# Reshaping a nanobody against a BlaI/MecI/CopY regulator

The starting design was a nanobody with no reliably predicted way of sitting on its target, a BlaI/MecI/CopY family transcriptional regulator from Gammaproteobacteria. All structures and binding effects here were computed rather than measured, and may be mistaken.

Target sequence: MQLTNPELEILKLLWKEQPLTAKEIHTQLSGTVNWSYSSTRKTLERMGEKKLVSISLQENKNIYATKVSKVATLAKFAQDFAKRVLEIDGPIPAAMFTGSQILEKEEVEELEQLLNNAKRKKQSQ

Starting nanobody: QVQLQESGGGLVQAGGSLRLSCAVSGITVRSSTMYWYRQAPGKQRELVAIITMNGRAVYADSAKGRFTISRDNTKNTVYLQMDNLKPEDTAVYYCNAAWMQRDYWGQGTQVTVSS

A model of the two together, with the target as the first chain:
């Protein structure tokens, strides 16, 4: 299942700070996407249906947290982009992730290992 | 392959405590958001607690103030400390993780709280 750009932006907010209400998410998105509060709520509802977020009730407000691993999700994006767009069959270098504002150094190392392990597993089949 | 194994359930009197464990293999607990759910007889499965990747805990209203979710990244294990247990806490408790948009569930551990 493919992530839309707004869905990815919401996941990036939640991986940084979760859980959040829909209003908190919308407020933080206002500098990134230009869309209404109702669009944010509809996107969150679809993300719940796609199992990207959990929806829970706390103090009479819906709160949202991720149901997908940050590193595994980003690895899938990187593999998909490398294969489909760049037509790369080789390993993806860690330098591709240098300068990331959302990945810590340890997360970059984990991501590189996931990308290499997925390729090794595919080759051993 | 991803495997989740719950343990620590049992029979306890009201006001007592239990500590549930969820041993995880195939994914790294540190890099995941992990969940505890429960399902009482005749009821729908409900969320109890979340521990996010940055280590923040969130609780359902029914668990707030009595339950504590935690993790041990070196043992790749998630815990649910349940204090001041009530008969309405009786349920099968499940550990849950999502990876690659698939849900992974443990087998569940029975918690029974007698009055």
């Amino acid at each position: 299942m493919q992530l839309t750009n707004p869905e990815l932006e919401i996941l990036k907010l939640l991986w940084k700070e979760q859980p959040l209400t829909a209003k908190e998410i919308h407020t933080q998105l206002s500098g990134t996407v230009n869309w209404s509060y109702s669009s944010t709520r509809k996107t969150l509802e679809r993300m719940g249906e796609k199992k990207l977020v959990s929806i829970s009730l706390q103090e009479n407000k819906n709160i949202y947290a991720t149901k997908v691993s940050k590193v595994a999700t980003l690895a899938k994006f990187a593999q998909d982009f490398a294969k489909r767009v760049l037509e790369i069959d080789g390993p993806i270098p860690a330098a591709m992730f240098t300068g990331s504002q959302i990945l810590e150094k340890e997360e970059v190392e984990e991501l590189e290992q996931l990308l290499n392990n997925a390729k090794r597993k595919k080759q051993s089949q | 392959q991803v495997q989740l194994q719950e343990s620590g359930g049992g029979l306890v009197q009201a006001g007592g405590s239990l500590r549930l464990s969820c041993a995880v293999s195939g994914i790294t607990v540190r890099s995941s958001t992990m969940y505890w759910y429960r399902q009482a007889p005749g009821k729908q499965r409900e969320l109890v607690a979340i521990i996010t990747m940055n280590g923040r805990a969130v609780y359902a209203d029914s668990a707030k103030g009595r339950f504590t979710i935690s993790r041990d990244n070196t043992k790749n294990t998630v815990y649910l400390q349940m204090d001041n247990l009530k008969p309405e806490d009786t349920a099968v408790y499940y550990c849950n993780a999502a990876w690659m948009q698939r849900d992974y569930w443990g087998q569940g551990t029975q918690v029974t709280v007698s009055s």

Residues are numbered sequentially along each chain, without an antibody numbering scheme. Each step was compared with the working design, the best one up to that point.

## Step 1: Met53Glu, Tyr59His and Met100Asp

Met53Glu and Tyr59His changed the binding loop CDR2, and Met100Asp changed CDR3. Without a settled pose, the old residues had no assignable contacts.

The trio was predicted to bind far better and became the working design. Glu53 hydrogen-bonded to the backbone of target Lys70, His59 made a backbone hydrogen bond to target Gln58, and Asp100 only grazed the surface. The bonds may have anchored CDR2, though no swap was tested alone.

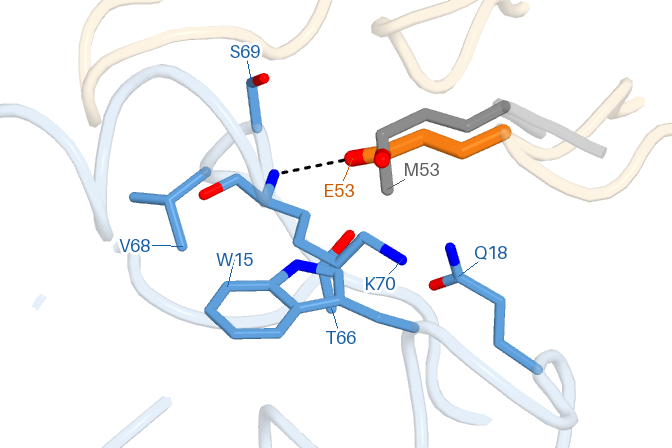
Met53Glu near target Trp15, Ser69 and Lys70, with the old side chain gray, the new one orange and target residues blue. The close-ups each come from a single predicted structure, whose polar contacts are dashed; the text goes by what most predictions agree on, which may be fewer bonds.

## Step 2: Asn54Ser, Trp99Asn and Asp103Gly

Asn54 in CDR2 had bonded to the backbone of target Lys16. In CDR3, Trp99 had brushed target Lys67 and Ser69, and Asp103 had formed a salt bridge with that lysine.

The modelled interaction got much weaker, and no dependable pose remained. Shortening three contacting side chains probably removed too much support.

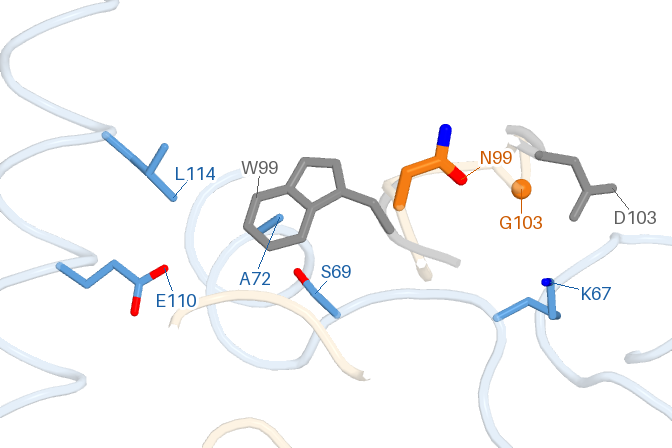
Trp99Asn and Asp103Gly beside target Lys67, Ser69 and Ala72.

## Step 3: Thr28Val, Tyr35Leu and Ala98Glu

In CDR1, Thr28 had no lasting contact, while Tyr35 lay against target Ser54 and hydrogen-bonded to it. Ala98 in CDR3 rested on target Lys67.

These swaps were predicted to be damaging. Glu98 picked up a bond to target Ser54, but Leu35 merely skimmed target Ser56, suggesting that the tyrosine's ring and hydroxyl were missed.

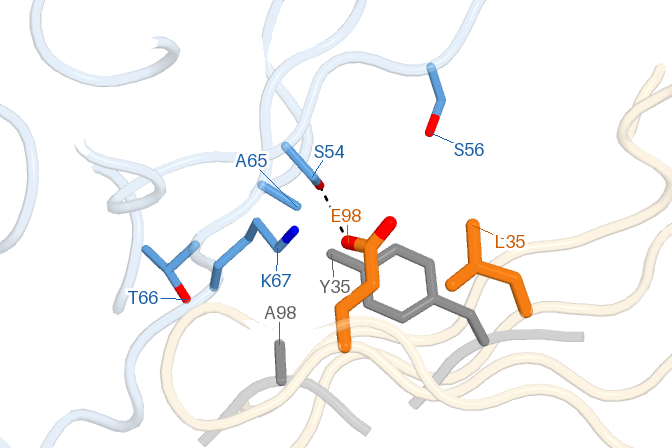
Ala98Glu and Tyr35Leu with target Ser54, Ser56 and Lys67.

## Step 4: Arg30Thr and Thr33Asn

Both swaps fell in CDR1, where Arg30 had no steady partner and Thr33 lightly touched target Gln18, Ala65 and Thr66.

The variant was predicted to bind worse. Asn33 bonded to target Thr66, but the pose shifted and binder Tyr35 lost its bond to target Ser54. The rearrangement apparently cost more than its new bonds returned.

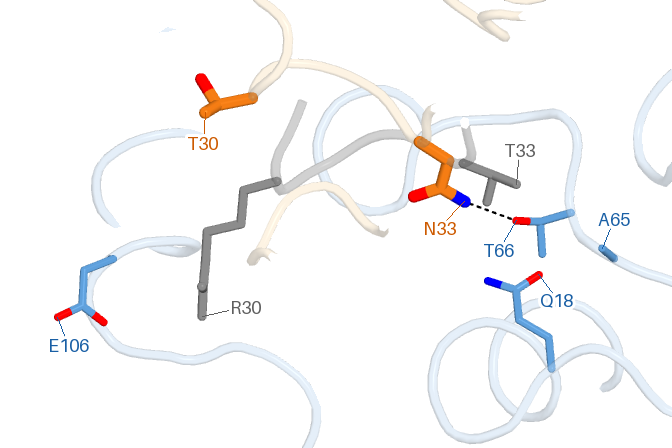
Thr33Asn and Arg30Thr with target Gln18, Thr66 and Glu106.

## Step 5: Arg56Lys and Asp100Phe

Arg56 in CDR2 had bonded to the backbone of target Glu17, and Asp100 had grazed target Lys67, Val68 and Lys76.

The modelled interaction weakened. Phe100 settled against target Ala72 and Lys76, but Lys56 lacked arginine's bond, and binder Gln101 lost its backbone pairing with target Lys67. Those losses may have outweighed the added packing.

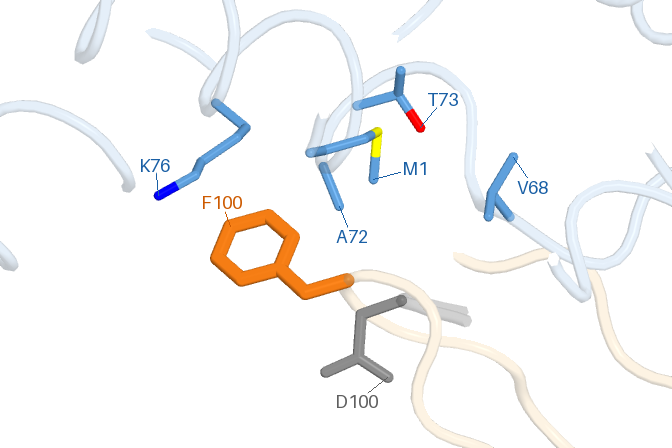
Asp100Phe near target Ala72 and Lys76.

## Step 6: Arg102Gly

This swap removed a CDR3 side chain that had no persistent contact with the target.

It was predicted to be advantageous and joined the working design. Gly102 had no steady partner either, but binder Thr28 now packed against target Glu110, and binder Tyr35 and Arg56 gained bonds to the target backbone. Some contacts went, including binder Asp103's salt bridge. Glycine's flexibility may have let the loops settle more comfortably.

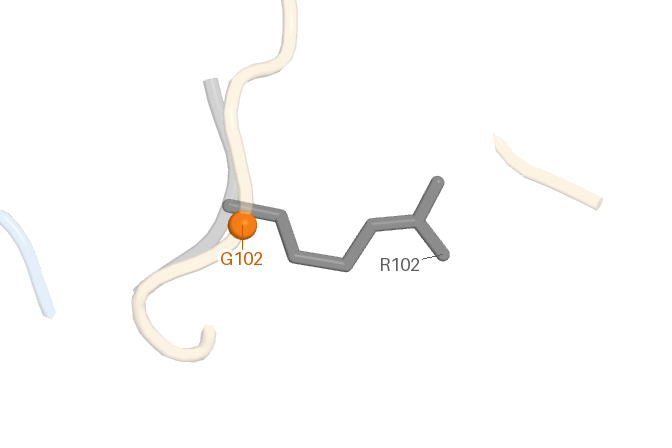
Arg102Gly, with no target residue near enough to draw.

## Step 7: Thr33Glu and Glu53Leu

Thr33 by now bonded to target Gln18. Glu53 lay against target Ser69 and held the Lys70 backbone, despite the like charge of nearby target Glu107.

Predicted binding was far worse, with no trustworthy pose. Leucine's side chain cannot hydrogen-bond, and a longer, charged residue may have fitted poorly at position 33.

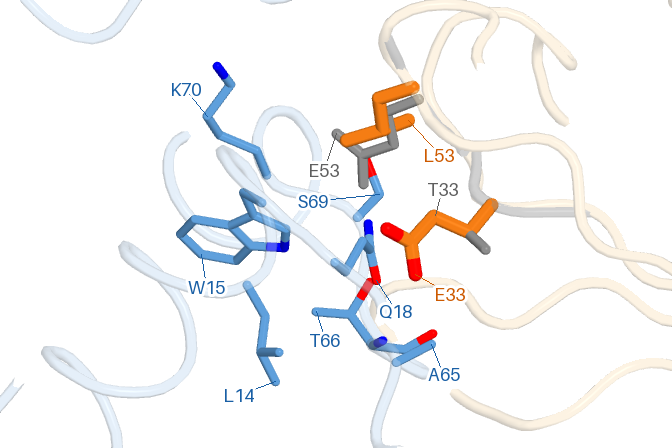
Glu53Leu and Thr33Glu laid onto the earlier pose, near target Gln18, Ser69 and Lys70.

## Step 8: Asn96Asp

Asn96 in CDR3 had hydrogen-bonded to target Lys67. Aspartate has a similar shape and a negative charge.

The swap was predicted to be highly damaging. Asp96 formed a salt bridge with that lysine, yet binder Thr28 lost its hold on target Glu110, and binder Ser31 its bond to target Ser69. The local gain seemingly came at CDR1's expense, for reasons the contacts leave unclear.

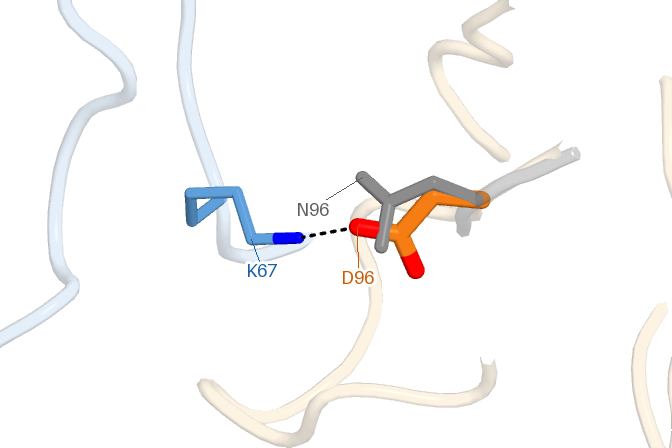
Asn96Asp beside target Lys67.

## Step 9: Ala98Trp

Ala98, tucked against target Lys67, was exchanged for the bulkiest side chain.

The modelled interaction became far weaker and the pose uncertain. There was probably little room here, which would also fit the earlier result with glutamate.

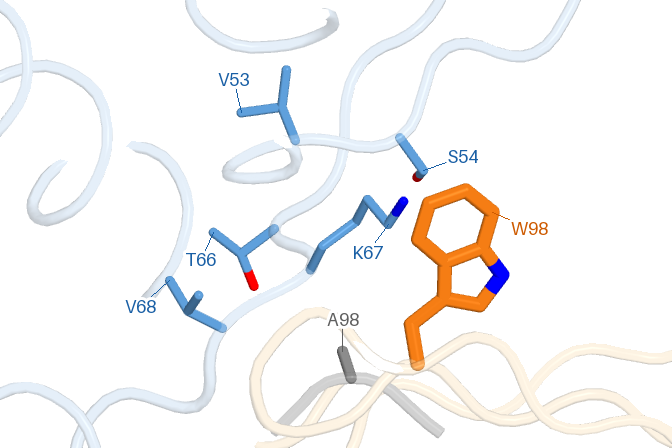
Ala98Trp among target Ser54, Thr66 and Lys67.

## Step 10: Glu53Met and His59Tyr

Two starting residues returned, replacing those that bonded to target Lys70 and Gln58.

The pair was predicted to bind much worse. Met53 leaned on target Trp15, while Tyr59 scarcely reached target Gln58. Hydrophobic contact seemed a poor substitute for the hydrogen bonds.

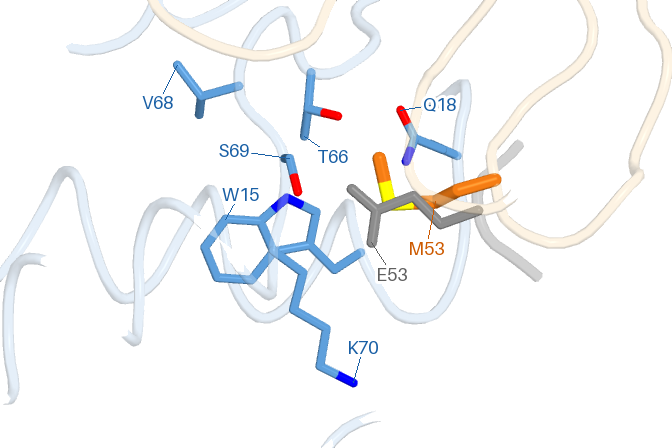
Glu53Met near target Trp15 and Lys70.

## Step 11: Tyr35Asp and Trp99Thr

Tyr35 had covered target Ser54, Ala65 and Lys67, bonding to Ser54 and the Thr66 backbone. Trp99 had paired backbones with target Lys67 and Ser69 while packing against Ser69, Ala72 and Leu114.

Replacing both was predicted to be severely damaging and left no clear pose. Small polar residues probably could not cover the surface the rings had buried.

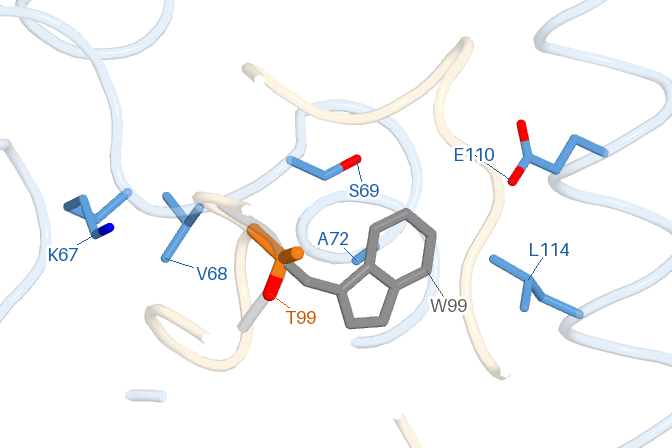
Trp99Thr laid onto the earlier pose, near target Ser69, Ala72 and Leu114.

## Step 12: Arg30Lys and Glu53Tyr

Arg30 now rested on target Glu106, and Glu53 still held the backbone of target Lys70.

Modelled binding weakened sharply, with no settled placement. Since lysine kept arginine's charge, the bulky tyrosine was the likelier culprit, though the swaps were not separated.

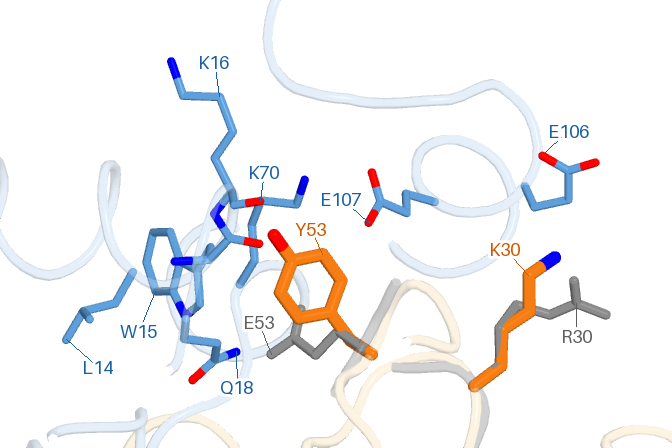
Glu53Tyr and Arg30Lys laid onto the earlier pose, near target Trp15, Lys70 and Glu106.

## Step 13: Ser31Leu and Asp100Tyr

Ser31 in CDR1 had a hydrogen bond to target Glu110 and a backbone bond to target Ser69. Asp100 made only glancing contact.

This variant was predicted to bind far worse. Leu31 met target Glu106 and Glu110, and Tyr100 met target Thr73 and Lys76, but binder Trp99 lost its backbone pairing with target Ser69. Extra bulk may have pushed the backbones out of alignment.

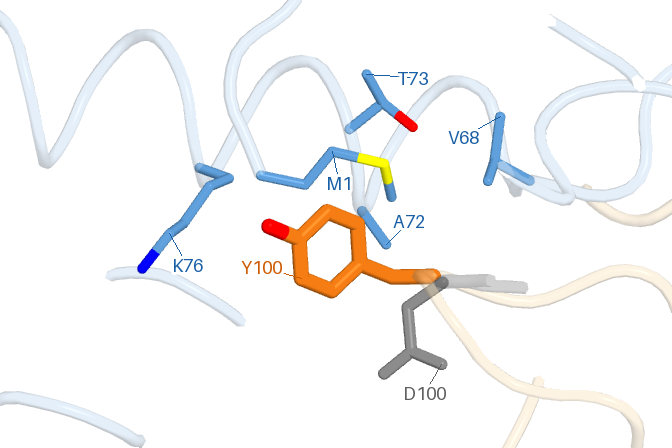
Asp100Tyr beside target Thr73 and Lys76.

## Step 14: Ser31Asp and Glu53Asp

Aspartate replaced both Ser31, the partner of target Ser69 and Glu110, and Glu53, the partner of target Lys70.

The prediction was much weaker binding without a reliable pose. Asp31 may have been repelled by target Glu110, and Asp53 may have been too short to reach the backbone.

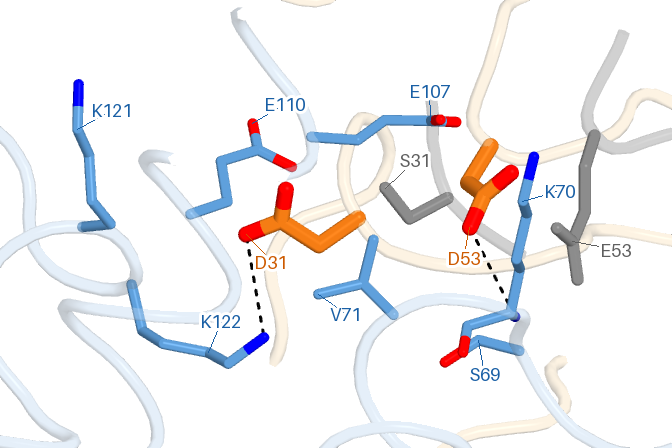
Glu53Asp and Ser31Asp with target Lys70, Glu107 and Glu110.

## Step 15: Thr28Ile

Thr28 had both packed against target Glu110 and hydrogen-bonded to it.

Isoleucine was predicted to be tolerated, with about equal binding, and was not carried forward. It kept the packing, suggesting that the hydrogen bond added little.

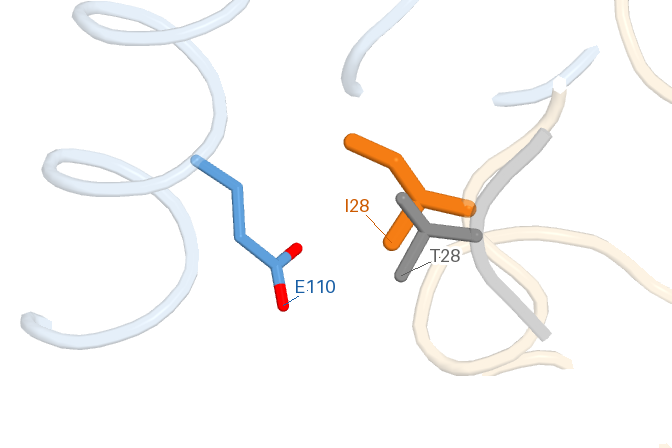
Thr28Ile beside target Glu110.

## Step 16: Thr52Gly and Val58Tyr

In CDR2, Thr52 had lain against target Gln18, and Val58 against target Pro19.

The modelled interaction got stronger, and both swaps entered the working design. Gly52 hardly touched target Gln18, while Tyr58 spanned target Pro19 and Ile63. The backbone bond to target Gln58 passed from binder His59 to Asp61. The ring plausibly suited this hydrophobic patch, though glycine may also have helped by making room.

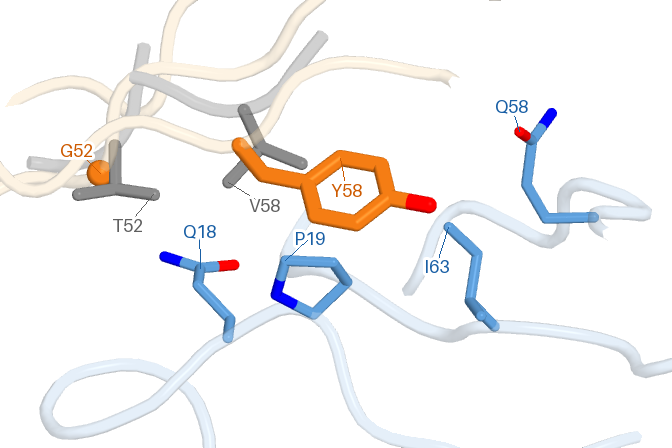
Val58Tyr and Thr52Gly with target Gln18, Pro19 and Ile63.

## Step 17: Thr33Ile, Glu53Asp and Asp100Asn

Thr33 had bonded to target Gln18 and Thr66, and Glu53 to the backbone of target Lys70. Asp100 remained peripheral.

The combination was predicted to be very damaging. In a different pose, Ile33 lay on target Val68, Asp53 bonded to target Ser69 near the like-charged Glu110, and Asn100 had no stable partner. Losing polar anchors probably let the nanobody move.

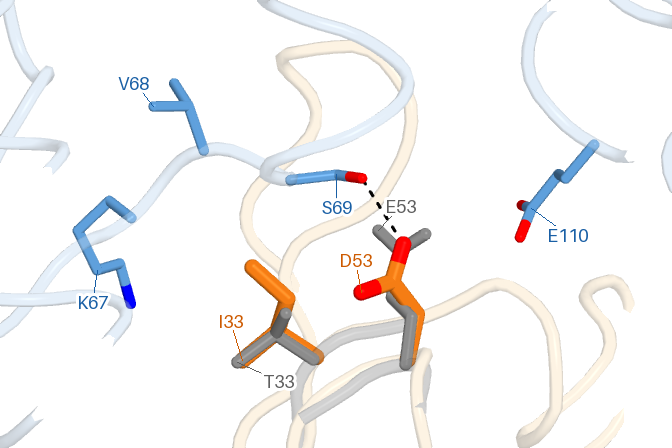
Glu53Asp and Thr33Ile near target Val68, Ser69 and Glu110, with the old binder laid onto the new pose.

## What this target wants from a binder

The best design came from step 16 and was predicted to bind far better than the start, in a well-defined pose. It carried Thr52Gly, Met53Glu, Val58Tyr, Tyr59His, Met100Asp and Arg102Gly.

Final sequence: QVQLQESGGGLVQAGGSLRLSCAVSGITVRSSTMYWYRQAPGKQRELVAIIGENGRAYHADSAKGRFTISRDNTKNTVYLQMDNLKPEDTAVYYCNAAWDQGDYWGQGTQVTVSS

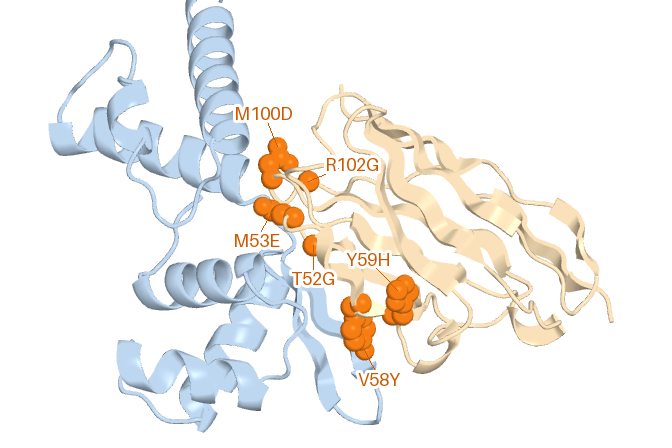
The final complex, with the target pale blue, the binder pale orange and side chains changed from the start as orange spheres.

The predictions favored a binder that hydrogen-bonds along target Thr66 to Lys70, largely to its backbone. On the binder, that meant small polar residues at 31 and 33, glutamate's reach at 53, neutral asparagine at 96 and compact alanine at 98. Aromatic rings at 35, 58 and 99 supplied packing, glycine was preferred to arginine at 102, and position 28 accepted threonine or isoleucine. Only the preferences at 28, 96, 98 and 102 rested on single swaps.

The predictions argued against bulk at binder position 98 and aspartate at 96 and, less directly, against rings at 100 or replacing Tyr35, Glu53 or Trp99. A new salt bridge or hydrophobic contact was often a poor trade when established backbone hydrogen bonds went with it.